The target is a DUF1934 domain-containing protein from Clostridiaceae.

Target sequence: MSTLKAKKIIDTIDKGIELNPTTIEFKHTEKLIVDGAFEEVETIKALKVLIYLEDSSNKIVIDSKTQGTSYSTDKYKMIANKDADIEINPKEAIEFKCLEGHMKVTATYPIQIENTICGYMCDLERVD

Starting nanobody, numbered sequentially rather than by an antibody scheme: EVQLLESGGGEVQPGGSLRLSCAASGFTFSSYYMSWYRQAPGKQREWVSTILDDGTPYYAESVKGRFTISRDNAKNTLYLQMSSLRAEDTAVYYCARNPGNTVYSKGDGRNVWGQGTLVTVKP

Structure prediction before any mutation:
């Protein structure tokens, strides 16, 4: 059973996503039984996530009019809720398009309290 | 036990409309992506439409602008409003519960299936 702290973190993640949701779509190849045999089958998945730009300096960016990124150390992040079930070490890269550009997931970290997965945090690389 | 029961099929003329319903039981309906598929005689089952748990719809190209998928989470019911029906829409229509985050998968996939309802569009 989830702790009260885990439930609170789950709720916070869900609320954060709902404030500025982005629906991403990506292809995933699965081995499924088709007509009695295993076949590799293209599957389309969709997730509602929160995408944001993180300033790696941890400094407050005050009244910057710089478009895009500030000082080349910024990177895009993605947060998904506990039901996203994102593979930590996928054999096939997750790639998708969004308003910020064409993105590739480069790392996935479960957000975990004790034995409870509360959500997922992903590093994104813009490839355009 | 998970059950999906389709209704609302029948015969219509080209250009006509039908509304399909799928009553769901045995699971938390509001937590799942739900889909409609169809199978014409002699053809493989094909994806028609998926609706996410938050109501976001997806459509196969062949039905965009003519079909509207919807759900009523309070009544555990999935709907497909079909309009501007054509002879090629004749098929058995299946309600499906999608696995995980899947919008659609080619083949049977890991969907849970209803028994289907027949739609016939007479030329």
């Amino acid at each position: 059973m989830s702790t009260l702290k885990a439930k609170k973190i789950i709720d916070t993640i869900d609320k954060g996503i709902e404030l500025n949701p982005t629906t991403i779509e990506f292809k995933h190849t699965e081995k499924l039984i088709v007509d009695g045999a295993f076949e590799e089958v293209e599957t389309i998945k969709a997730l509602k996530v929160l995408i944001y730009l993180e300033d790696s300096s941890n400094k407050i960016v005050i009244d910057s009019k710089t478009q895009g990124t500030s000082y080349s150390t910024d990177k895009y992040k993605m947060i998904a809720n506990k039901d996203a079930d994102i593979e930590i070490n996928p054999k096939e890269a997750i790639e998708f398009k969004c308003l910020e550009g064409h993105m590739k997931v480069t790392a996935t970290y479960p957000i975990q309290i004790e034995n409870t997965i509360c959500g997922y945090m992903c590093d994104l690389e813009r490839v355009d | 036990e998970v059950q999906l029961l389709e209704s609302g099929g029948g015969e219509v003329q080209p250009g006509g409309s039908l509304r399909l319903s799928c009553a769901a039981s045995g699971f938390t309906f509001s937590s799942y992506y739900m889909s409609w598929y169809r199978q014409a005689p002699g053809k493989q089952r094909e994806w028609v439409s998926t609706i996410l748990d938050d109501g976001t719809p997806y459509y196969a190209e062949s039905v965009k602008g003519r079909f509207t998928i919807s759900r009523d989470n309070a009544k555990n019911t999935l709907y497909l409003q079909m309009s501007s029906l054509r002879a090629e829409d004749t098929a058995v229509y299946y309600c499906a519960r999608n696995p995980g985050n899947t919008v659609y998968s080619k083949g049977d996939g890991r969907n849970v299936w209803g028994q289907g309802t027949l739609v016939t569009v007479k030329p």

Every structure and every effect on binding described here is a computational prediction, not a measurement.

## Variant 1: p.Asn101Arg

Asn101, in the binder's CDR3, forms a backbone-to-backbone hydrogen bond with target Ala46, rests against Leu47 and Ala84, and hydrogen-bonds to the Ala84 backbone. The replacement p.Asn101Arg is predicted to leave the binder holding the target far more tightly, and it is carried forward.

Arginine keeps the Ala46 bond and extends the packing to target Asp83, although the Ala84 bond goes and binder Leu52 loses contact with Ala46. A long, flexible, positive side chain plausibly suits this partly acidic patch.

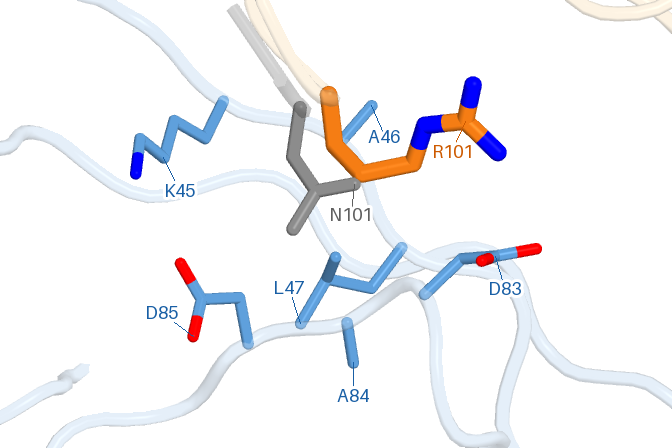
The p.Asn101Arg site, with the old side chain in gray, the new one in orange, and target residues including Ala46, Leu47, Asp83 and Ala84 in blue. Dashes in these pictures mark polar contacts in a single prediction; only those that persist from model to model count as bonds in the text.

## Variant 2: p.Thr102Ser

Binder Thr102 lies against target Thr43. Consider p.Thr102Ser, which removes one methyl group and is expected to worsen binding greatly.

The model cannot place this variant reliably, so there are no new contacts to examine. Threonine's branched side chain may help hold CDR3 in the extended shape needed to pair with the target strand.

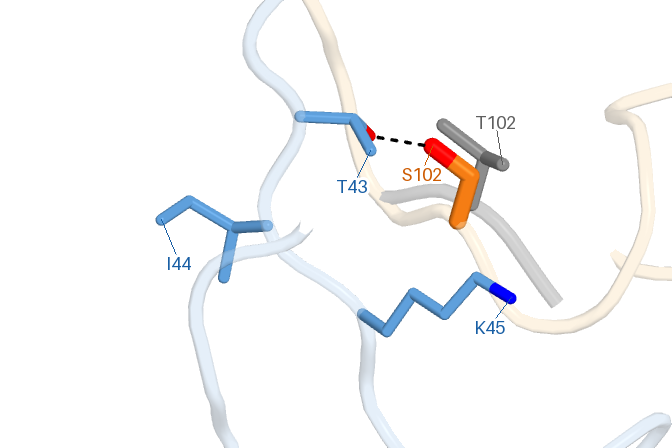
The p.Thr102Ser site beside target Thr43, Ile44 and Lys45.

## Variant 3: p.Arg101Gly

Binder Arg101 bonds to the backbone of target Ala46 and covers Leu47, Asp83 and Ala84. With p.Arg101Gly, the modelled binder grips the target worse than the best design so far.

Only the backbone bond survives at this position. Elsewhere, binder Gly100 gains a hydrogen bond to target Lys45, and binder Arg110 pairs with target Asp85 while nearing the like-charged Lys45. Binder Asp54 loses its salt bridge to target Lys48. The gains apparently cannot make up for the missing side chain.

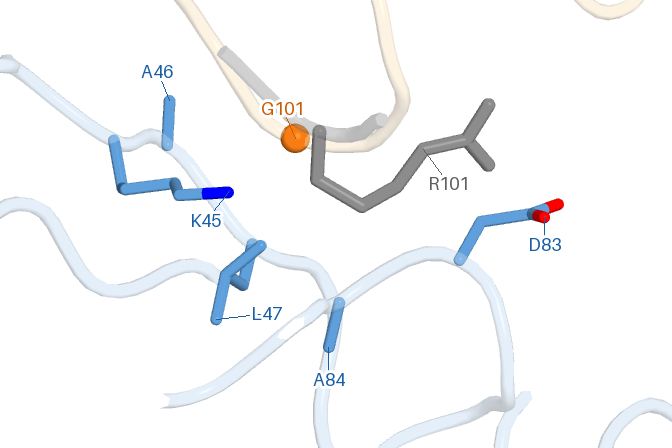
A view of p.Arg101Gly with target Ala46, Leu47, Asp83 and Ala84.

## Variant 4: p.Tyr33Asp

Tyr33, in the binder's CDR1, hydrogen-bonds to the backbone of target Ala46. Per the model, p.Tyr33Asp probably impairs recognition of the target severely.

No dependable arrangement of the complex emerges. Aspartate is presumably too short to reach the same backbone, and it brings a charge that is costly to bury.

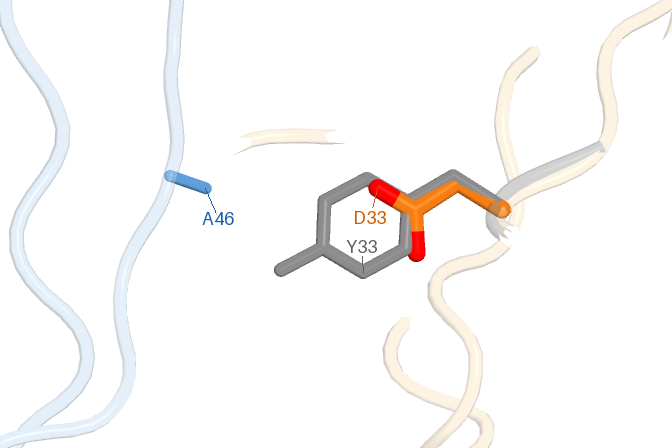
The p.Tyr33Asp variant laid onto the earlier design's pose, near target Ala46.

## Variant 5: p.Arg101Leu/p.Ser105Thr

Binder Arg101 meets target Ala46, Leu47, Asp83 and Ala84, while binder Ser105 touches and hydrogen-bonds to target Thr43. In the calculation, p.Arg101Leu/p.Ser105Thr strongly disfavors complex formation.

The binder's position becomes uncertain. Leucine gives up charge and reach, and threonine adds a branch close to the target strand, but their effects cannot be separated.

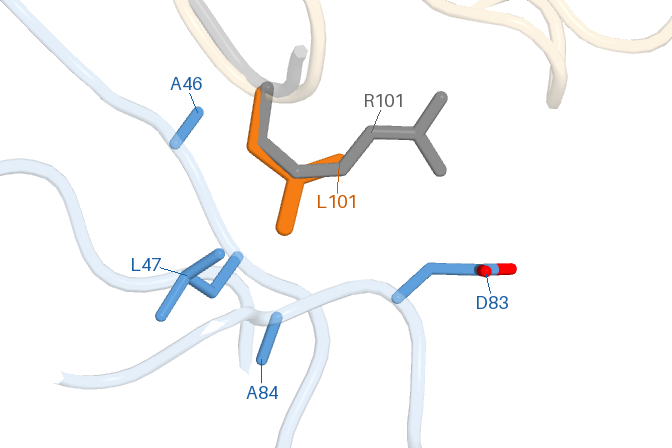
The p.Arg101Leu replacement superimposed on the earlier pose, with target Ala46, Leu47, Asp83 and Ala84.

## Variant 6: p.Ser105His

Binder Ser105 sits against target Thr43 and shares a hydrogen bond with it. The computed effect of p.Ser105His is much weaker target engagement than in the best design so far.

Without a trustworthy model of the complex, the cause is open. An imidazole ring may simply be too bulky for the space that serine occupies.

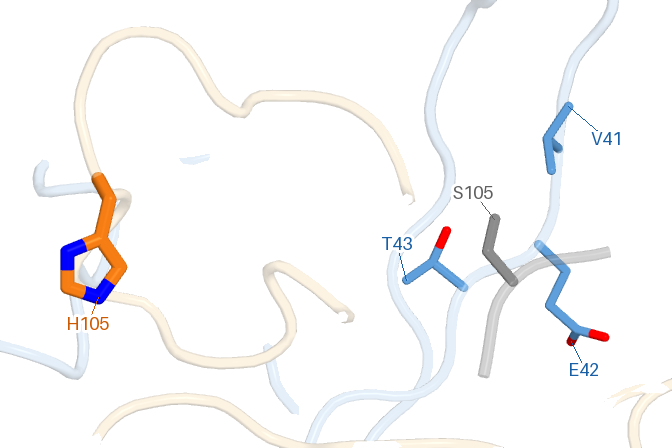
The p.Ser105His variant overlaid on the earlier pose, beside target Val41, Glu42 and Thr43.

## Variant 7: p.Tyr104Arg

Binder Tyr104 pairs its backbone with that of target Ile44 and also leans on that residue. The prediction is that p.Tyr104Arg leaves the binder attached far less tightly.

The model settles on no convincing complex. Arginine could in principle make the same backbone bond, which suggests that the side chain matters: an aromatic ring is a more natural neighbor for isoleucine than a charged group.

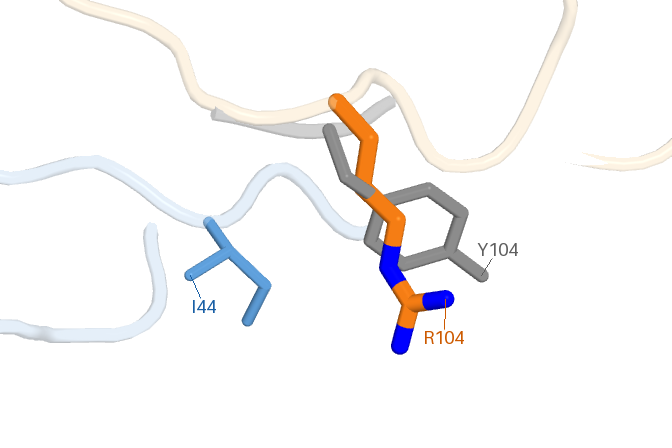
The p.Tyr104Arg variant placed on the earlier pose, next to target Ile44.

## Variant 8: p.Arg101Ser

Binder Arg101 spans target Leu47, Asp83 and Ala84 from its backbone anchor on Ala46. Consider p.Arg101Ser, which is predicted to worsen binding.

Serine retains the anchor and the Leu47 contact but reaches neither Asp83 nor Ala84. The salt bridge from binder Asp54 to target Lys48 also disappears. Like glycine, serine seems too small to connect the target's strand with its neighboring helix.

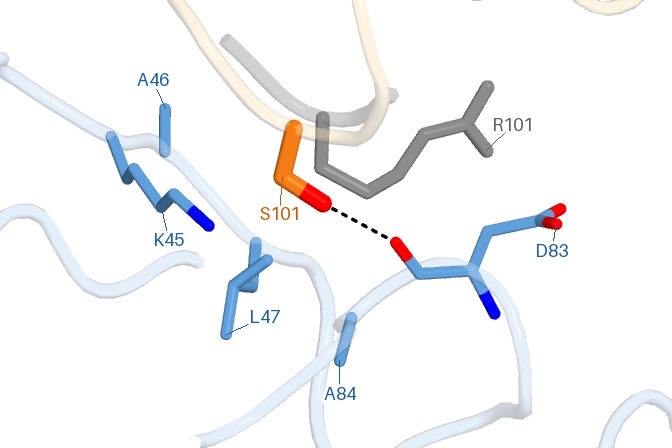
The p.Arg101Ser site among target Ala46, Leu47, Asp83 and Ala84.

## Variant 9: p.Tyr33Leu/p.Thr102Leu

Binder Tyr33 bonds to the backbone of target Ala46, and binder Thr102 contacts target Thr43. With p.Tyr33Leu/p.Thr102Leu, the binder is expected to grip the target far worse.

Its placement is unreliable. Leucine has neither tyrosine's hydroxyl nor threonine's branch next to the backbone, so either replacement, or both, could be responsible.

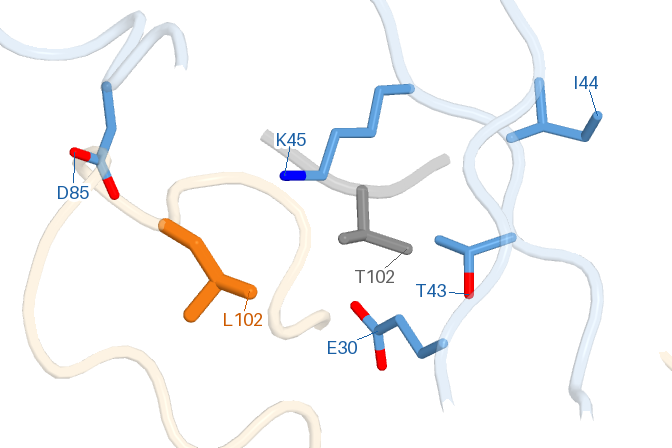
The p.Thr102Leu replacement laid onto the earlier pose, near target Thr43, Ile44 and Lys45.

## Variant 10: p.Asp54Trp

Asp54, in the binder's CDR2, forms a salt bridge with target Lys48. Per the model, p.Asp54Trp probably enhances recognition of the target, and it joins Arg101 in the best design so far.

Tryptophan lies across target Thr23, Leu47 and Lys48. An exposed salt bridge often contributes little because water competes for both charges. The broad indole ring likely gains more by covering nonpolar surface, which even lysine offers along its stem.

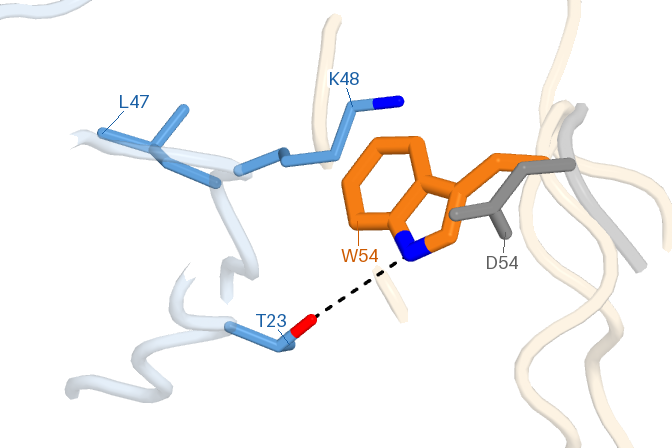
A view of p.Asp54Trp with target Thr23, Leu47 and Lys48.

## Variant 11: p.Arg101Tyr

Binder Arg101 now touches target Leu47 and Asp83 and keeps its backbone bond to Ala46. The replacement p.Arg101Tyr is computed to disfavor complex formation strongly.

Tyrosine nevertheless preserves those contacts, touches target Ala84 and hydrogen-bonds to the Asp83 backbone. The contacts therefore do not explain the result. Loss of the positive charge or the stiffness of the ring may be involved.

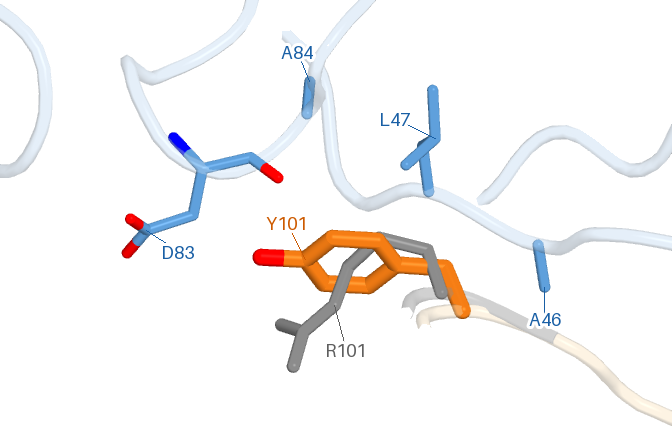
The p.Arg101Tyr site beside target Ala46, Leu47, Asp83 and Ala84.

## Variant 12: p.Thr56Ile/p.Gly107Tyr

Binder Thr56, in CDR2, only grazes target Thr23, and binder Gly107, in CDR3, scarcely reaches target Val41. The predicted effect of p.Thr56Ile/p.Gly107Tyr is improved target engagement, and both replacements are carried forward.

Ile56 remains at the margin of Thr23, whereas Tyr107 settles onto target Leu32 and Val41. Binder Tyr33 gains packing against target Ala46, and binder Thr102 loses its contact with target Thr43. Covering the hydrophobic pair is an appealing explanation, but neither replacement is tested alone.

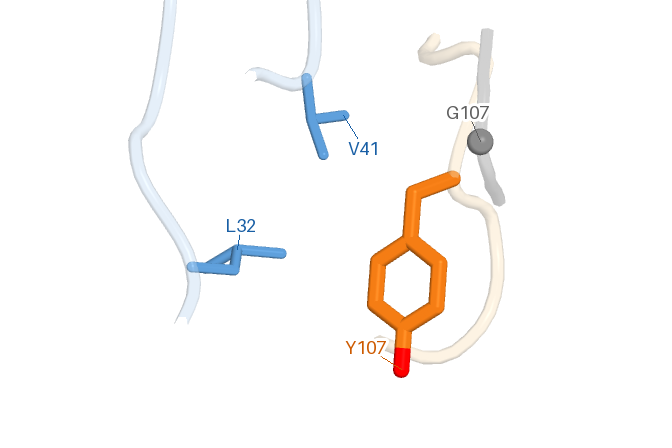
The p.Gly107Tyr replacement with target Leu32 and Val41.

## Variant 13: p.Gly100Pro

Binder Gly100, in CDR3, makes no consistent contact with the target. In the model, p.Gly100Pro leaves the binder holding on about as tightly, and the best design so far keeps glycine.

Proline brushes target Lys45. Neighboring binder Arg101 gains packing and a hydrogen bond with target Ala84 but comes near the positive Lys45, so small gains and costs may cancel.

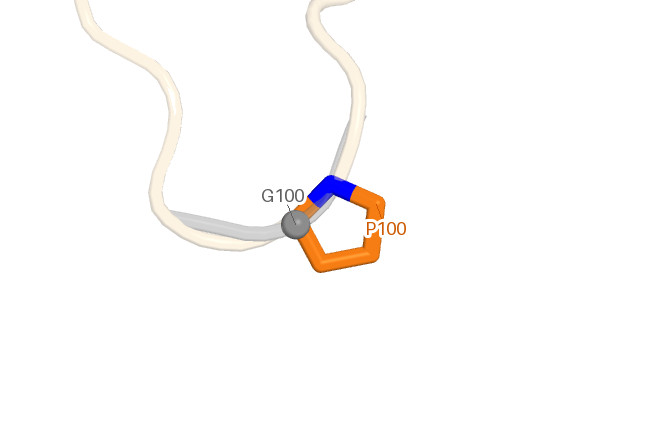
The p.Gly100Pro site, with no target residue close enough to be drawn.

## Variant 14: p.Ser105His

In the best design so far, binder Ser105 rests on target Thr43 without its earlier hydrogen bond. Consider p.Ser105His in this setting, where it is expected to worsen binding.

Histidine contacts target Leu32 as well as Thr43, but the backbone bond between binder Tyr104 and target Ile44 is lost. The penalty is milder than in variant 6, and both results fit the idea that a ring here disturbs the strand pairing.

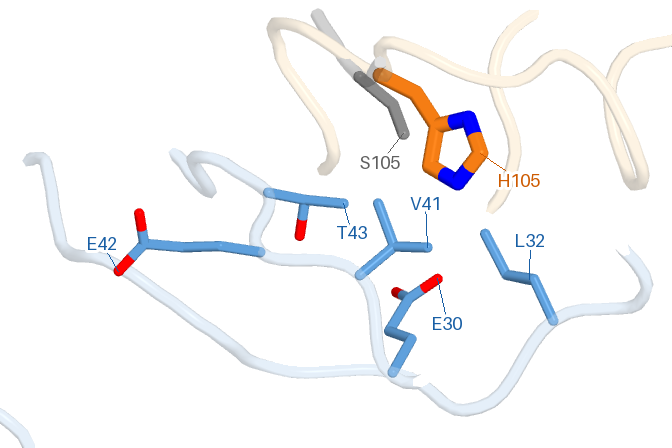
A view of p.Ser105His with target Leu32, Val41 and Thr43.

## Variant 15: p.Trp54Tyr/p.Val103Met

Binder Trp54 covers target Thr23, Leu47 and Lys48 and hydrogen-bonds to Thr23. Binder Val103 pairs with the backbone of target Ile44 and nestles against Ile44, Lys45 and Ala46. With p.Trp54Tyr/p.Val103Met, the predicted grip on the target is far worse.

No credible binding geometry results. Tyrosine may cover less surface than tryptophan, and methionine may fit poorly where compact valine supports the strand, but the variant does not distinguish these causes.

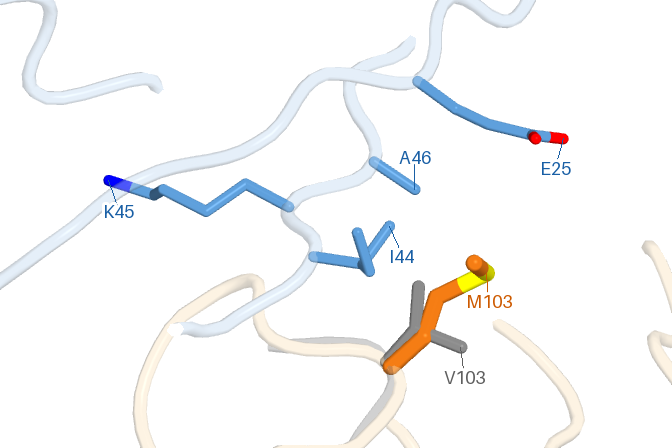
The p.Val103Met replacement near target Glu25, Ile44, Lys45 and Ala46.

## Variant 16: p.Arg110Lys

Binder Arg110, in CDR3, forms a salt bridge with target Glu30. Per the model, p.Arg110Lys probably leaves recognition about the same, so arginine stays.

Lysine makes only glancing contact with Glu30, while binder Thr102 regains packing and binder Ser105 a hydrogen bond with target Thr43. Either the salt bridge contributes little or these contacts compensate for it.

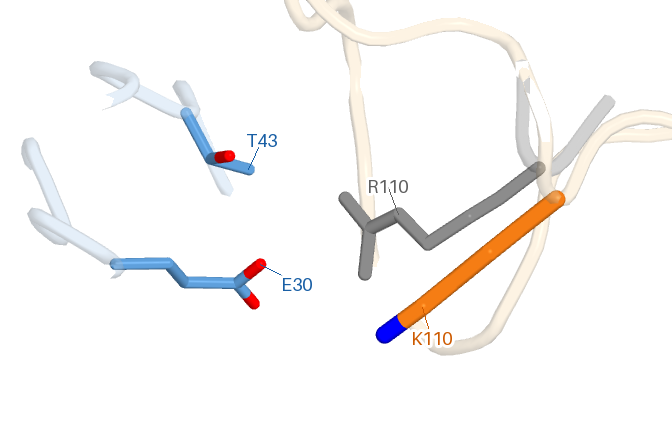
The p.Arg110Lys site with target Glu30 and Thr43.

## Variant 17: p.Arg101Asn/p.Tyr107Leu

Binder Arg101 contacts target Ala46, Leu47 and Asp83, and binder Tyr107 covers target Leu32 and Val41. By the calculation, p.Arg101Asn/p.Tyr107Leu likely leaves complex formation essentially unaffected, and neither replacement is kept.

Asparagine retains the Ala46 bond and Leu47 contact and hydrogen-bonds to the backbones of target Asp83 and Ala84. Leucine covers the same pair as tyrosine. Given variant 1, arginine's advantage may depend on the surrounding design, or leucine may offset its loss.

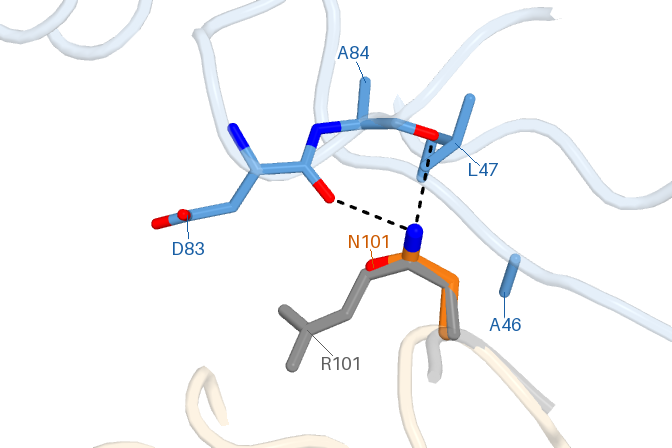
The p.Arg101Asn replacement among target Ala46, Leu47, Asp83 and Ala84.

## Variant 18: p.Ile56Phe/p.Arg101Tyr

Binder Ile56 just skims target Thr23, while binder Arg101 meets target Ala46, Leu47 and Asp83. The computed effect of p.Ile56Phe/p.Arg101Tyr is greatly reduced engagement relative to the best design so far.

Phenylalanine presses against Thr23, tyrosine keeps arginine's contacts and adds a bond to the Asp83 backbone, and binder Tyr58 gains contact with target Ala46. These additions do not account for the decline. Tyr101 is the likelier cause, since it is similarly damaging alone in variant 11.

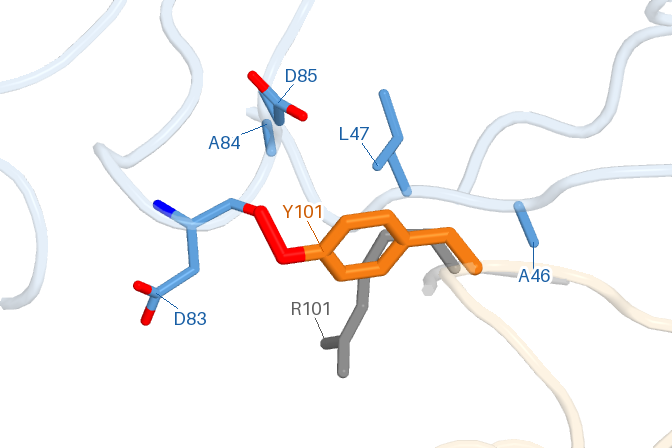
The p.Arg101Tyr replacement beside target Ala46, Leu47, Asp83, Ala84 and Asp85.

## What the predictions favor

The best design overall is variant 12, which carries p.Asp54Trp/p.Thr56Ile/p.Asn101Arg/p.Gly107Tyr. It is predicted to bind far better than the start, with a confidently modelled interface.

Its sequence: EVQLLESGGGEVQPGGSLRLSCAASGFTFSSYYMSWYRQAPGKQREWVSTILDWGIPYYAESVKGRFTISRDNAKNTLYLQMSSLRAEDTAVYYCARNPGRTVYSKYDGRNVWGQGTLVTVKP

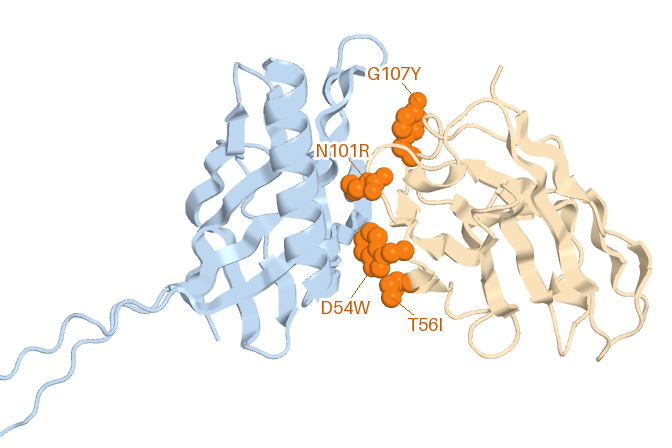
The whole final complex, with the target pale blue, the binder pale orange and the side chains that differ from the start as orange spheres.

The predictions favor a binder whose CDR3 runs along the target strand, with the backbones of binder residues 101, 103 and 104 bonded to target Ala46 and Ile44. They support keeping branched Thr102, aromatic Tyr104 and small Ser105, and less directly Val103. Binder Tyr33 adds a bond to the target's Ala46 backbone. Binder Leu52 and Tyr58 contact target Ala46 and Glu25, respectively, but are never varied.

Around this core, the predictions favor tryptophan at binder position 54, over target Thr23, Leu47 and Lys48, and arginine at 101, reaching toward target Asp83, although asparagine serves comparably alongside Leu107. Tyrosine or leucine at binder position 107 can cover target Leu32 and Val41. The binder tolerates proline at 100 and lysine at 110, while the contribution of Ile56 is unresolved.

The binder replacements to avoid are glycine, serine or tyrosine at 101, serine at 102, histidine at 105, aspartate at 33 and arginine at 104. Extra contacts alone are a poor guide: the predictions favor covering more of the flanking surface while leaving the central strand pairing intact.